Interviewer: The target is a YbhB/YbcL family Raf kinase inhibitor-like protein: MTRIQLTSAVFADHAEIPRRYSGEGEDVSPPLTWTAAPAGTAELLLMCEDPDAPGPTFLHWLVTGIDPWTGGVEEGQEPHGGRSWPNGFGRPGWGGPMPPPGHGPHRYFFRLYALSEPVRLHDRPSADAVHGAVQGKELASGTLVGTYQRL

The starting minibinder is: NAIIRYIEGMVNYLREHGSRNLRKSIEFAREYRAEAERLLRRPGLSEEDRATLRRLIREAIELRERFERELAAQ

Folding the sequences together gives this model.
């Protein structure tokens, strides 16, 4: 399995996401950088998900159709060519972390997939539906984990 | 207010999905209710925001009670 290195200039892997990017801060998407996708990639897919929520994994960000030649996205921007889908709050684009106060940190998994063909999704995809749609199409992937808690 | 919208999103999420983990959903409902109550006590909120917070408080209470009944029935 080919790996993509997915990083952010504003937090290290398994480190705290700055308040600016959270639901209690500016609520802007964090900047991301990724290494080149392999040949044969038809699109990139970027998602952010929280498996620490009580129900199904909570979807914070989903962008499909990202141009395969891209190497990142600036904060607050949509990745080039990308289509933003409704997140778990029901709005397209990024919805930042806002776990309940006093419950400790939640983990926010940013995942980038290089896909051999475009995914097909319904209008309001769940995180589970995205993972199902990626199966069989993944050429490479990368993961970055951020944490966030409210005291 | 952005925080009010986030509480509303979480209440909706719990309504649709909270039965998957009843104990954790009860805790979440309690905490987001408490946060909505704290916000409602702030001066200077619009009437629209106050109405939204009162609705979210009622809904969070109803969800917690539903989840507690479901948990007791297991």
């Amino acid at each position: 399995m080919t790996r993509i290195q997915l990083t952010s200039a504003v937090f290290a892997d398994h480190a705290e996401i700055p308040r600016r990017y959270s639901g209690e801060g500016e609520d802007v998407s964090p900047p991301l950088t990724w290494t080149a996708a392999p040949a044969g990639t038809a699109e990139l897919l970027l998602m952010c998900e929280d498996p620490d929520a009580p129900g199904p994994t909570f979807l914070h960000w989903l962008v499909t159709g990202i141009d395969p030649w891209t190497g990142g996205v600036e904060e607050g921007q949509e990745p080039h060519g990308g289509r933003s889908w409704p997140n778990g709050f029901g709005r397209p684009g990024w919805g930042g972390p806002m776990p309940p106060p006093g419950h400790g940190p939640h983990r926010y998994f940013f995942r980038l997939y290089a896909l051999s063909e475009p995914v097909r999704l319904h209008d309001r995809p769940s995180a589970d539906a995205v993972h199902g749609a990626v199966q069989g199409k993944e050429l490479a992937s990368g993961t970055l984990v951020g944490t966030y808690q409210r005291l | 207010n952005a925080i009010i919208r986030y509480i509303e999103g979480m209440v909706n999420y719990l309504r649709e999905h909270g039965s998957r983990n009843l104990r954790k959903s009860i805790e979440f409902a309690r905490e987001y209710r408490a946060e909505a109550e704290r916000l409602l006590r702030r001066p200077g909120l619009s009437e629209e925001d106050r109405a939204t917070l009162r609705r979210l408080i009622r809904e969070a209470i109803e969800l917690r009670e539903r989840f507690e009944r479901e948990l007791a029935a297991q």

Designer: All the structures and outcomes here are computed predictions, judged at the binding interface rather than measured.

Interviewer: What happens with arginine in place of the binder's Tyr13?

Designer: This tyrosine, on helix 1, lies against the target's loop from Ala53 to Pro56 and its Phe58, hydrogen-bonding to the backbone of Gly55 and Pro56. The design ranks far lower than the start. The model cannot place it reliably, so I can only infer that this interface depends on the tyrosine's fit.

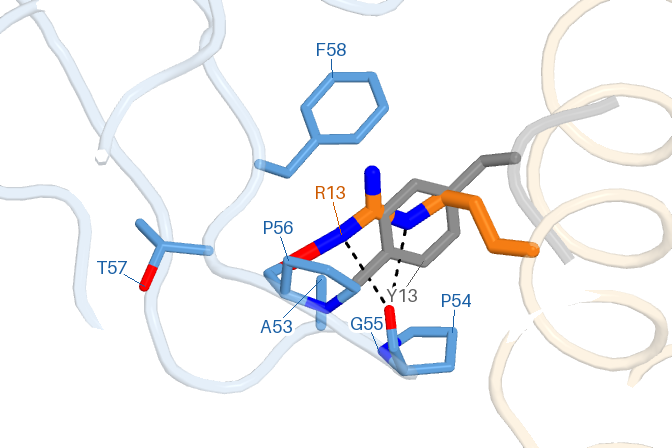
Arginine in place of Tyr13 beside target Ala53 to Phe58, with the old side chain gray, the new one orange and target residues blue. In every panel, a dashed line is a polar contact in that particular model; the text counts only contacts that most of the models share.

Interviewer: And methionine in place of Ile3?

Designer: Ile3, early in helix 1, touches target Met98. The edit is predicted to be neutral, and the start remains the working design. Methionine keeps that contact, so either hydrophobic side chain seems to serve.

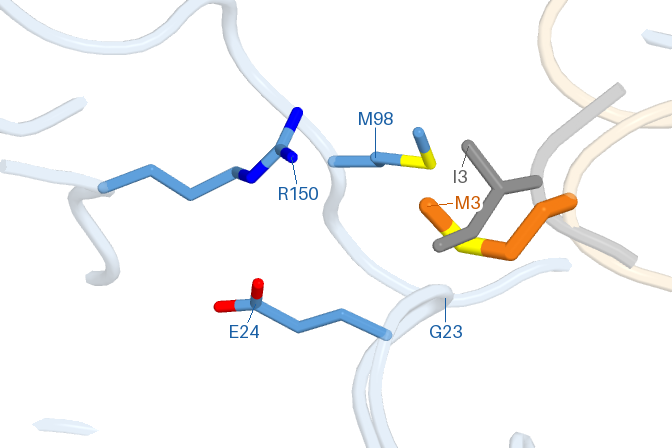
Methionine in place of Ile3, near target Glu24 and Met98.

Interviewer: What about glutamine in place of His17?

Designer: His17, further along helix 1, rests against target Pro56. Predicted affinity is lower. No dependable binding geometry emerges, though a flat ring may suit proline better than a flexible amide does.

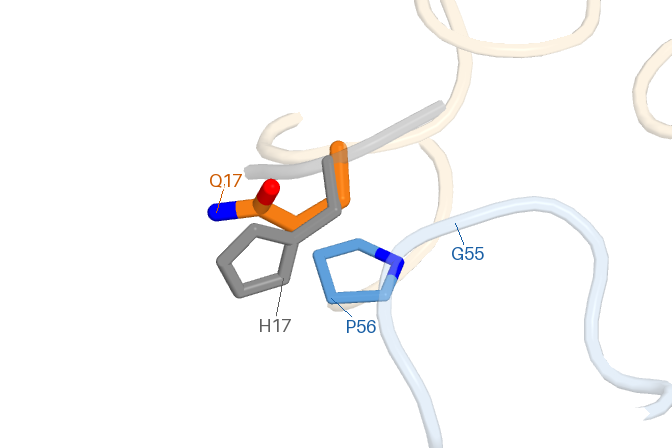
Glutamine in place of His17, beside target Gly55 and Pro56.

Interviewer: How does valine in place of Met10 fare, together with tryptophan in place of Tyr13?

Designer: Both original residues touch target Phe58, and Tyr13 also holds the neighboring loop. This design is far less likely to bind, by the model. Its placement is uncertain, and I cannot separate the effect of the shorter valine from that of the bulkier tryptophan.

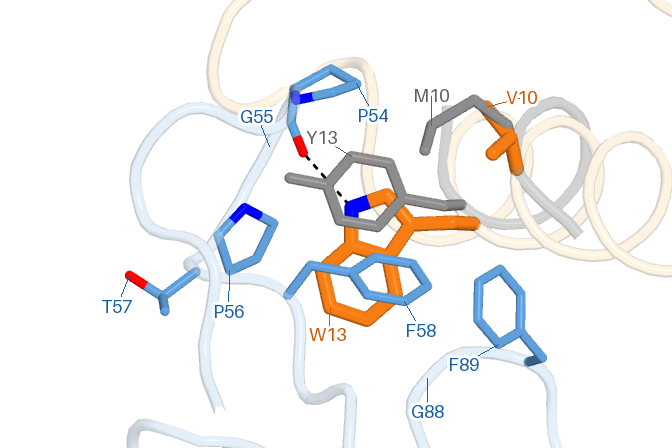
Valine in place of Met10 and tryptophan in place of Tyr13, near target Pro56, Phe58 and Phe89.

Interviewer: What does threonine in place of Glu27 do?

Designer: Glu27, on helix 2, leans against target His103. The edit is predicted to be strongly deleterious. Threonine is shorter and less favorable in helices, but without a trustworthy complex those are only possible causes.

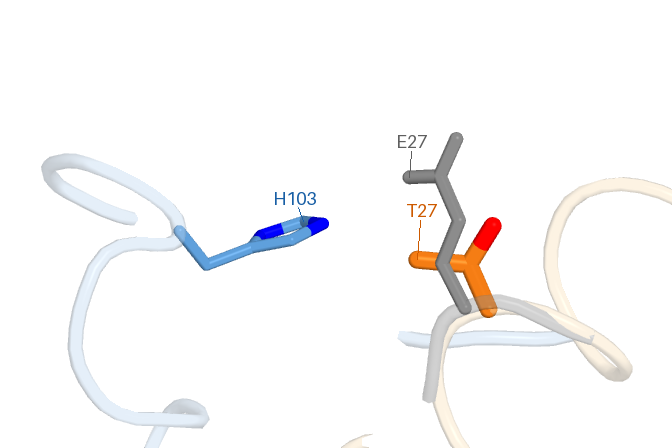
Threonine in place of Glu27, beside target His103.

Interviewer: And leucine in place of Tyr13, with phenylalanine in place of Arg20?

Designer: Both original residues meet target Gly55 and Pro56, the tyrosine through backbone hydrogen bonds as well as packing. Predicted affinity is far lower. Leucine's side chain cannot make those bonds, which may matter, but the binding geometry is unresolved and either edit could be responsible.

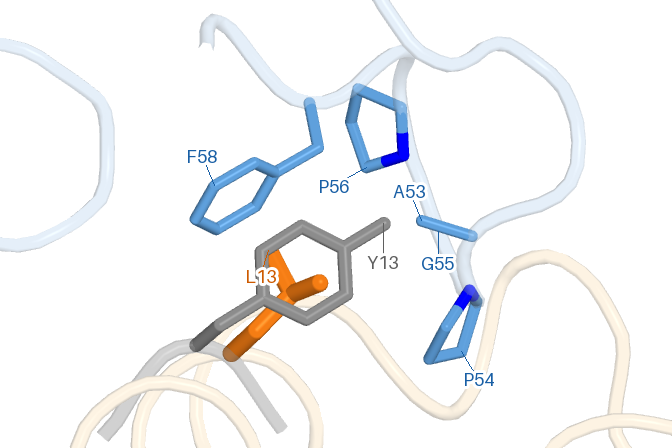
Leucine in place of Tyr13, beside target Ala53 to Pro56 and Phe58.

Interviewer: What about methionine in place of Ile7?

Designer: Ile7, on helix 1, has no consistent contact with the target. The design ranks far lower, so the start is still the working design. The model settles on no clear arrangement, and the contacts do not explain the loss.

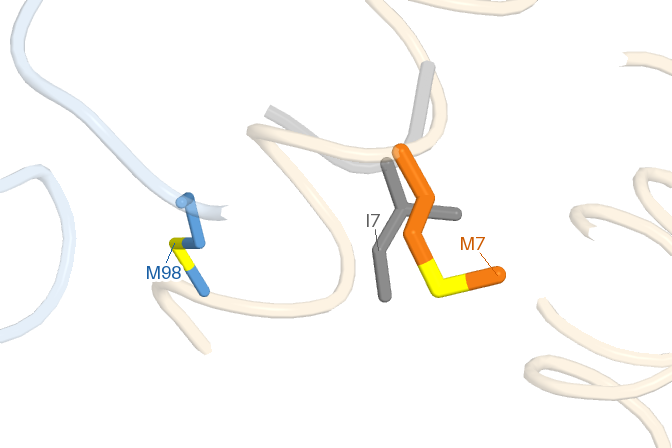
Methionine in place of Ile7, with target Met98.

Interviewer: How does arginine in place of Ala2 fare?

Designer: Ala2 sits at the beginning of helix 1, without any lasting target contact. Predicted affinity is higher, and this becomes the working design. Arg2 forms a salt bridge with target Asp27 and hydrogen-bonds to the backbone of Gly23 and Gly25, while binder Ile3 gains contact with target Glu24. A long, positive side chain probably suits this acidic loop, which alanine cannot reach.

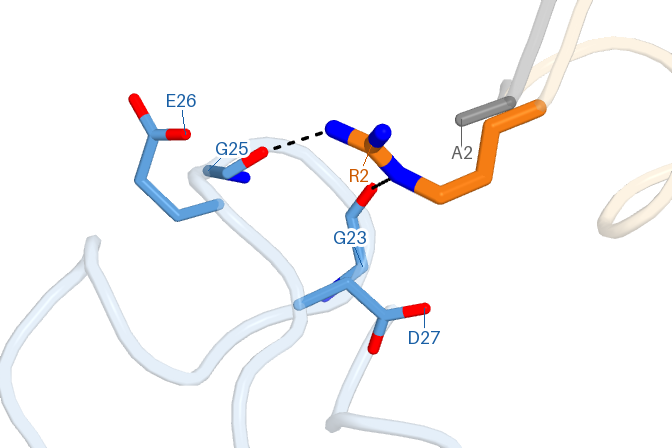
Arginine in place of Ala2, beside target Gly23, Gly25 and Asp27.

Interviewer: With Arg2 present, what does arginine in place of Tyr13 do?

Designer: The tyrosine still covers target Ala53 to Pro56 and Phe58. The design ranks lower than the working design. Arg13 hydrogen-bonds to the backbone of target Pro54 and Pro56 and touches Phe58. Other binder residues gain contacts on that loop, but Ile3 loses target Glu24, and Tyr6 loses packing against target Asp27 and Gly95. Those losses may outweigh the local gains.

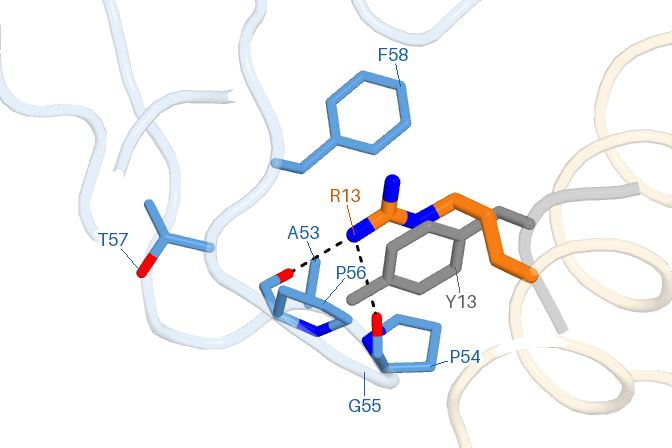
Arginine in place of Tyr13, beside target Pro54, Pro56 and Phe58.

Interviewer: What about phenylalanine in place of both Arg5 and Met10?

Designer: On helix 1, Arg5 sits near target Arg91, another positive charge, while Met10 touches target Phe58 and Phe89. The pair is predicted to be beneficial, and both edits carry forward. Phe5 lies against target Phe89 and Arg91, and Phe10 against target Phe58, Phe89 and Met98. Relief of charge repulsion and fuller hydrophobic packing are both plausible, though neither edit is assessed alone.

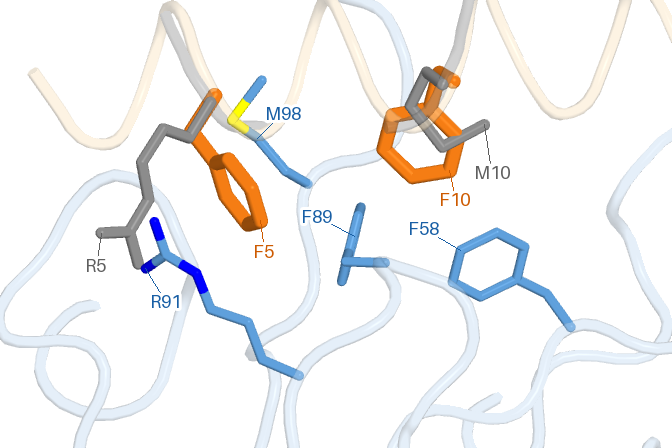
Phenylalanine in place of Arg5 and Met10, among target Phe58, Phe89, Arg91 and Met98.

Interviewer: And arginine in place of Tyr13 alongside those phenylalanines?

Designer: Tyr13 has the same hold on the target's loop and Phe58. Predicted affinity is lower, so the working design keeps tyrosine. Arg13 again bonds to the backbone of target Pro54 and Pro56, and binder Phe10 and Leu14 now reach Pro54. However, binder Tyr6, Arg20 and Asn21 lose packing against target Asp27, Gly55 and Pro54, respectively, suggesting an unfavorable shift in fit.

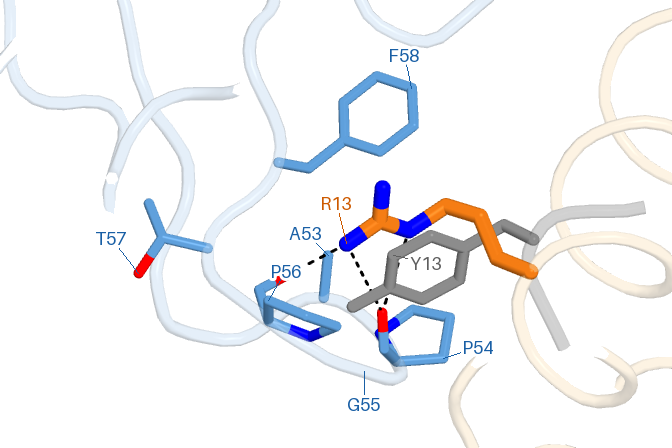
Arginine in place of Tyr13, alongside target Ala53 to Phe58.

Interviewer: What happens with phenylalanine in place of Lys24 and histidine in place of Glu27?

Designer: On helix 2, Lys24 hydrogen-bonds to the backbone of target Asp52 and touches Pro54, while Glu27 hydrogen-bonds to target His103. By the model, the design is far less likely to bind. Disrupting those polar contacts could be the cause, but there is no reliable structure to show it, or to apportion blame.

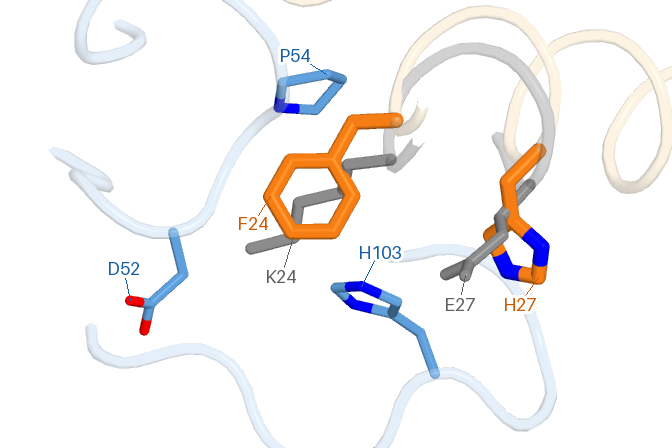
Phenylalanine in place of Lys24 and histidine in place of Glu27, near target Asp52, Pro54 and His103.

Interviewer: How about tyrosine in place of Phe28?

Designer: Phe28, on helix 2, sits among target Pro54, Pro100, His103 and His106. This design ranks higher and becomes the working design. Tyr28 stays against both prolines and hydrogen-bonds to His106. The likely advantage is a hydroxyl that finds a polar partner while the ring continues to pack.

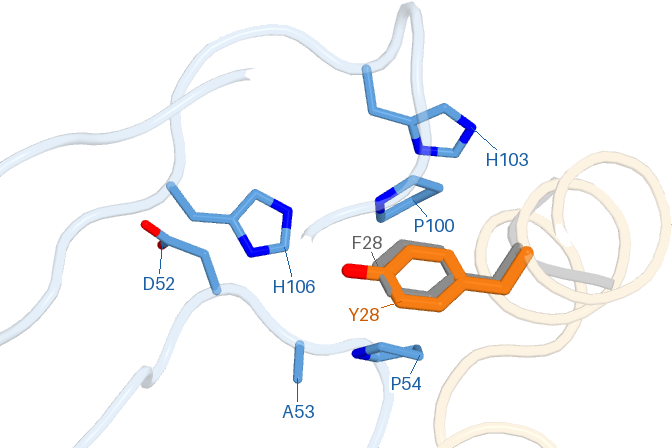
Tyrosine in place of Phe28, among target Pro54, Pro100, His103 and His106.

Interviewer: What about valine in place of Gly9, with arginine in place of Tyr13?

Designer: Gly9, on helix 1, only grazes target Phe89, and Tyr13 spans target Ala53 to Pro56 and Phe58. Predicted affinity is higher, and both edits join the working design. Val9 nestles against target Phe58 and Phe89, while Arg13 bonds to the backbone of target Pro54 and Pro56. Binder Tyr6 trades its hydrogen bond to target Gly96 for one to Arg91. Since arginine alone ranks lower in earlier designs, valine's added packing may be what makes the pair favorable, but no design isolates valine.

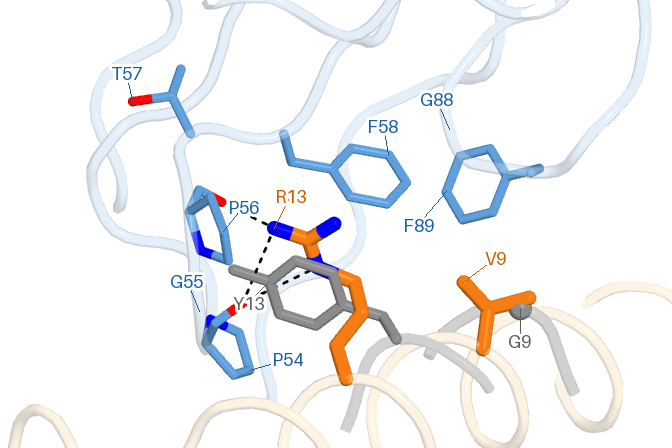
Valine in place of Gly9 and arginine in place of Tyr13, near target Pro54, Pro56, Phe58 and Phe89.

Interviewer: And leucine in place of both Phe5 and Tyr28?

Designer: Phe5 touches target Phe89. Tyr28, besides packing, now hydrogen-bonds to target His103, His106 and the Asp52 backbone. The pair is predicted to be deleterious. Leu5 merely brushes target Arg91, and Leu28 keeps much of the packing but none of the hydrogen bonds. Either loss could account for the result.

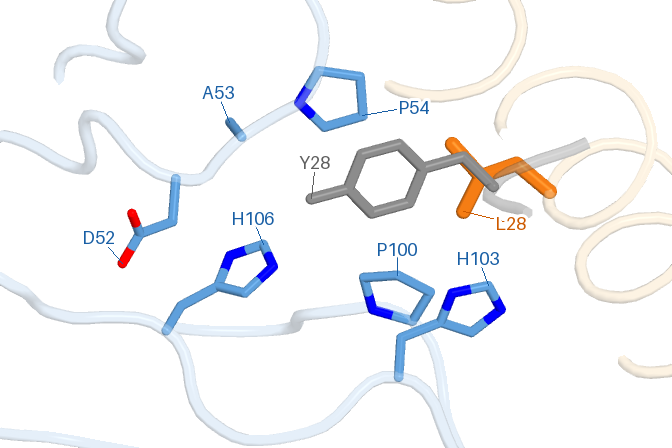
Leucine in place of Tyr28, among target Asp52, Pro54, Pro100, His103 and His106.

Interviewer: What does glutamate in place of Ile3 do, with methionine in place of Phe10?

Designer: Ile3 contacts target Glu24 and Met98, and Phe10 contacts target Pro54, Phe58 and Phe89. The design ranks lower, so neither edit is kept. Glu3 no longer meets Glu24, and Met10 misses Phe89. Negative charge near an acidic loop may hurt, as may the missing aromatic contact.

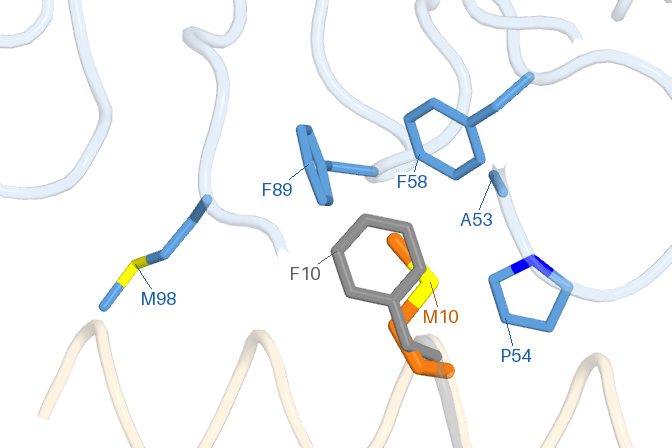
Methionine in place of Phe10, near target Pro54, Phe58 and Phe89.

Interviewer: Which design is best overall?

Designer: The one carrying Arg2, Phe5, Val9, Phe10, Arg13 and Tyr28, which ranks far higher than the start and has a confidently predicted interface: NRIIFYIEVFVNRLREHGSRNLRKSIEYAREYRAEAERLLRRPGLSEEDRATLRRLIREAIELRERFERELAAQ

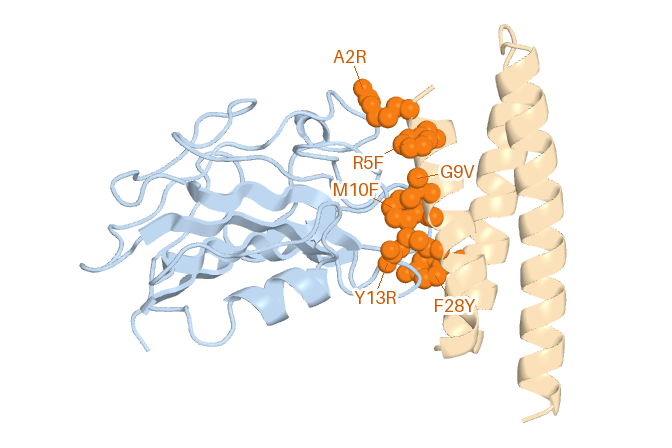
The whole final complex, with the target pale blue, the binder pale orange and side chains that differ from the start as orange spheres.

Interviewer: What does this target want from a binder?

Designer: On helix 1, the predictions favor arginine at position 2 for the target's acidic loop around Asp27, which binder Tyr6 also engages, and a hydrophobic residue at 3. They favor aromatic rings at 5 and 10 with valine at 9, covering target Phe58 and Phe89, although that evidence comes from paired edits. Position 13 seems to need both packing and hydrogen bonds to the target backbone around Pro56. Tyrosine supplies these, and arginine is favored only in the company of Val9. On helix 2, the preferred residue at 28 is tyrosine, whose ring meets the target's prolines while its hydroxyl reaches the histidines.

The predictions also favor keeping the binder's Ile7, His17 and Glu27. More tentatively, they argue against placing like charges near target Arg91 or Glu24, and against giving up hydrogen-bonding side chains for purely hydrophobic ones at binder positions 13, 24 and 28.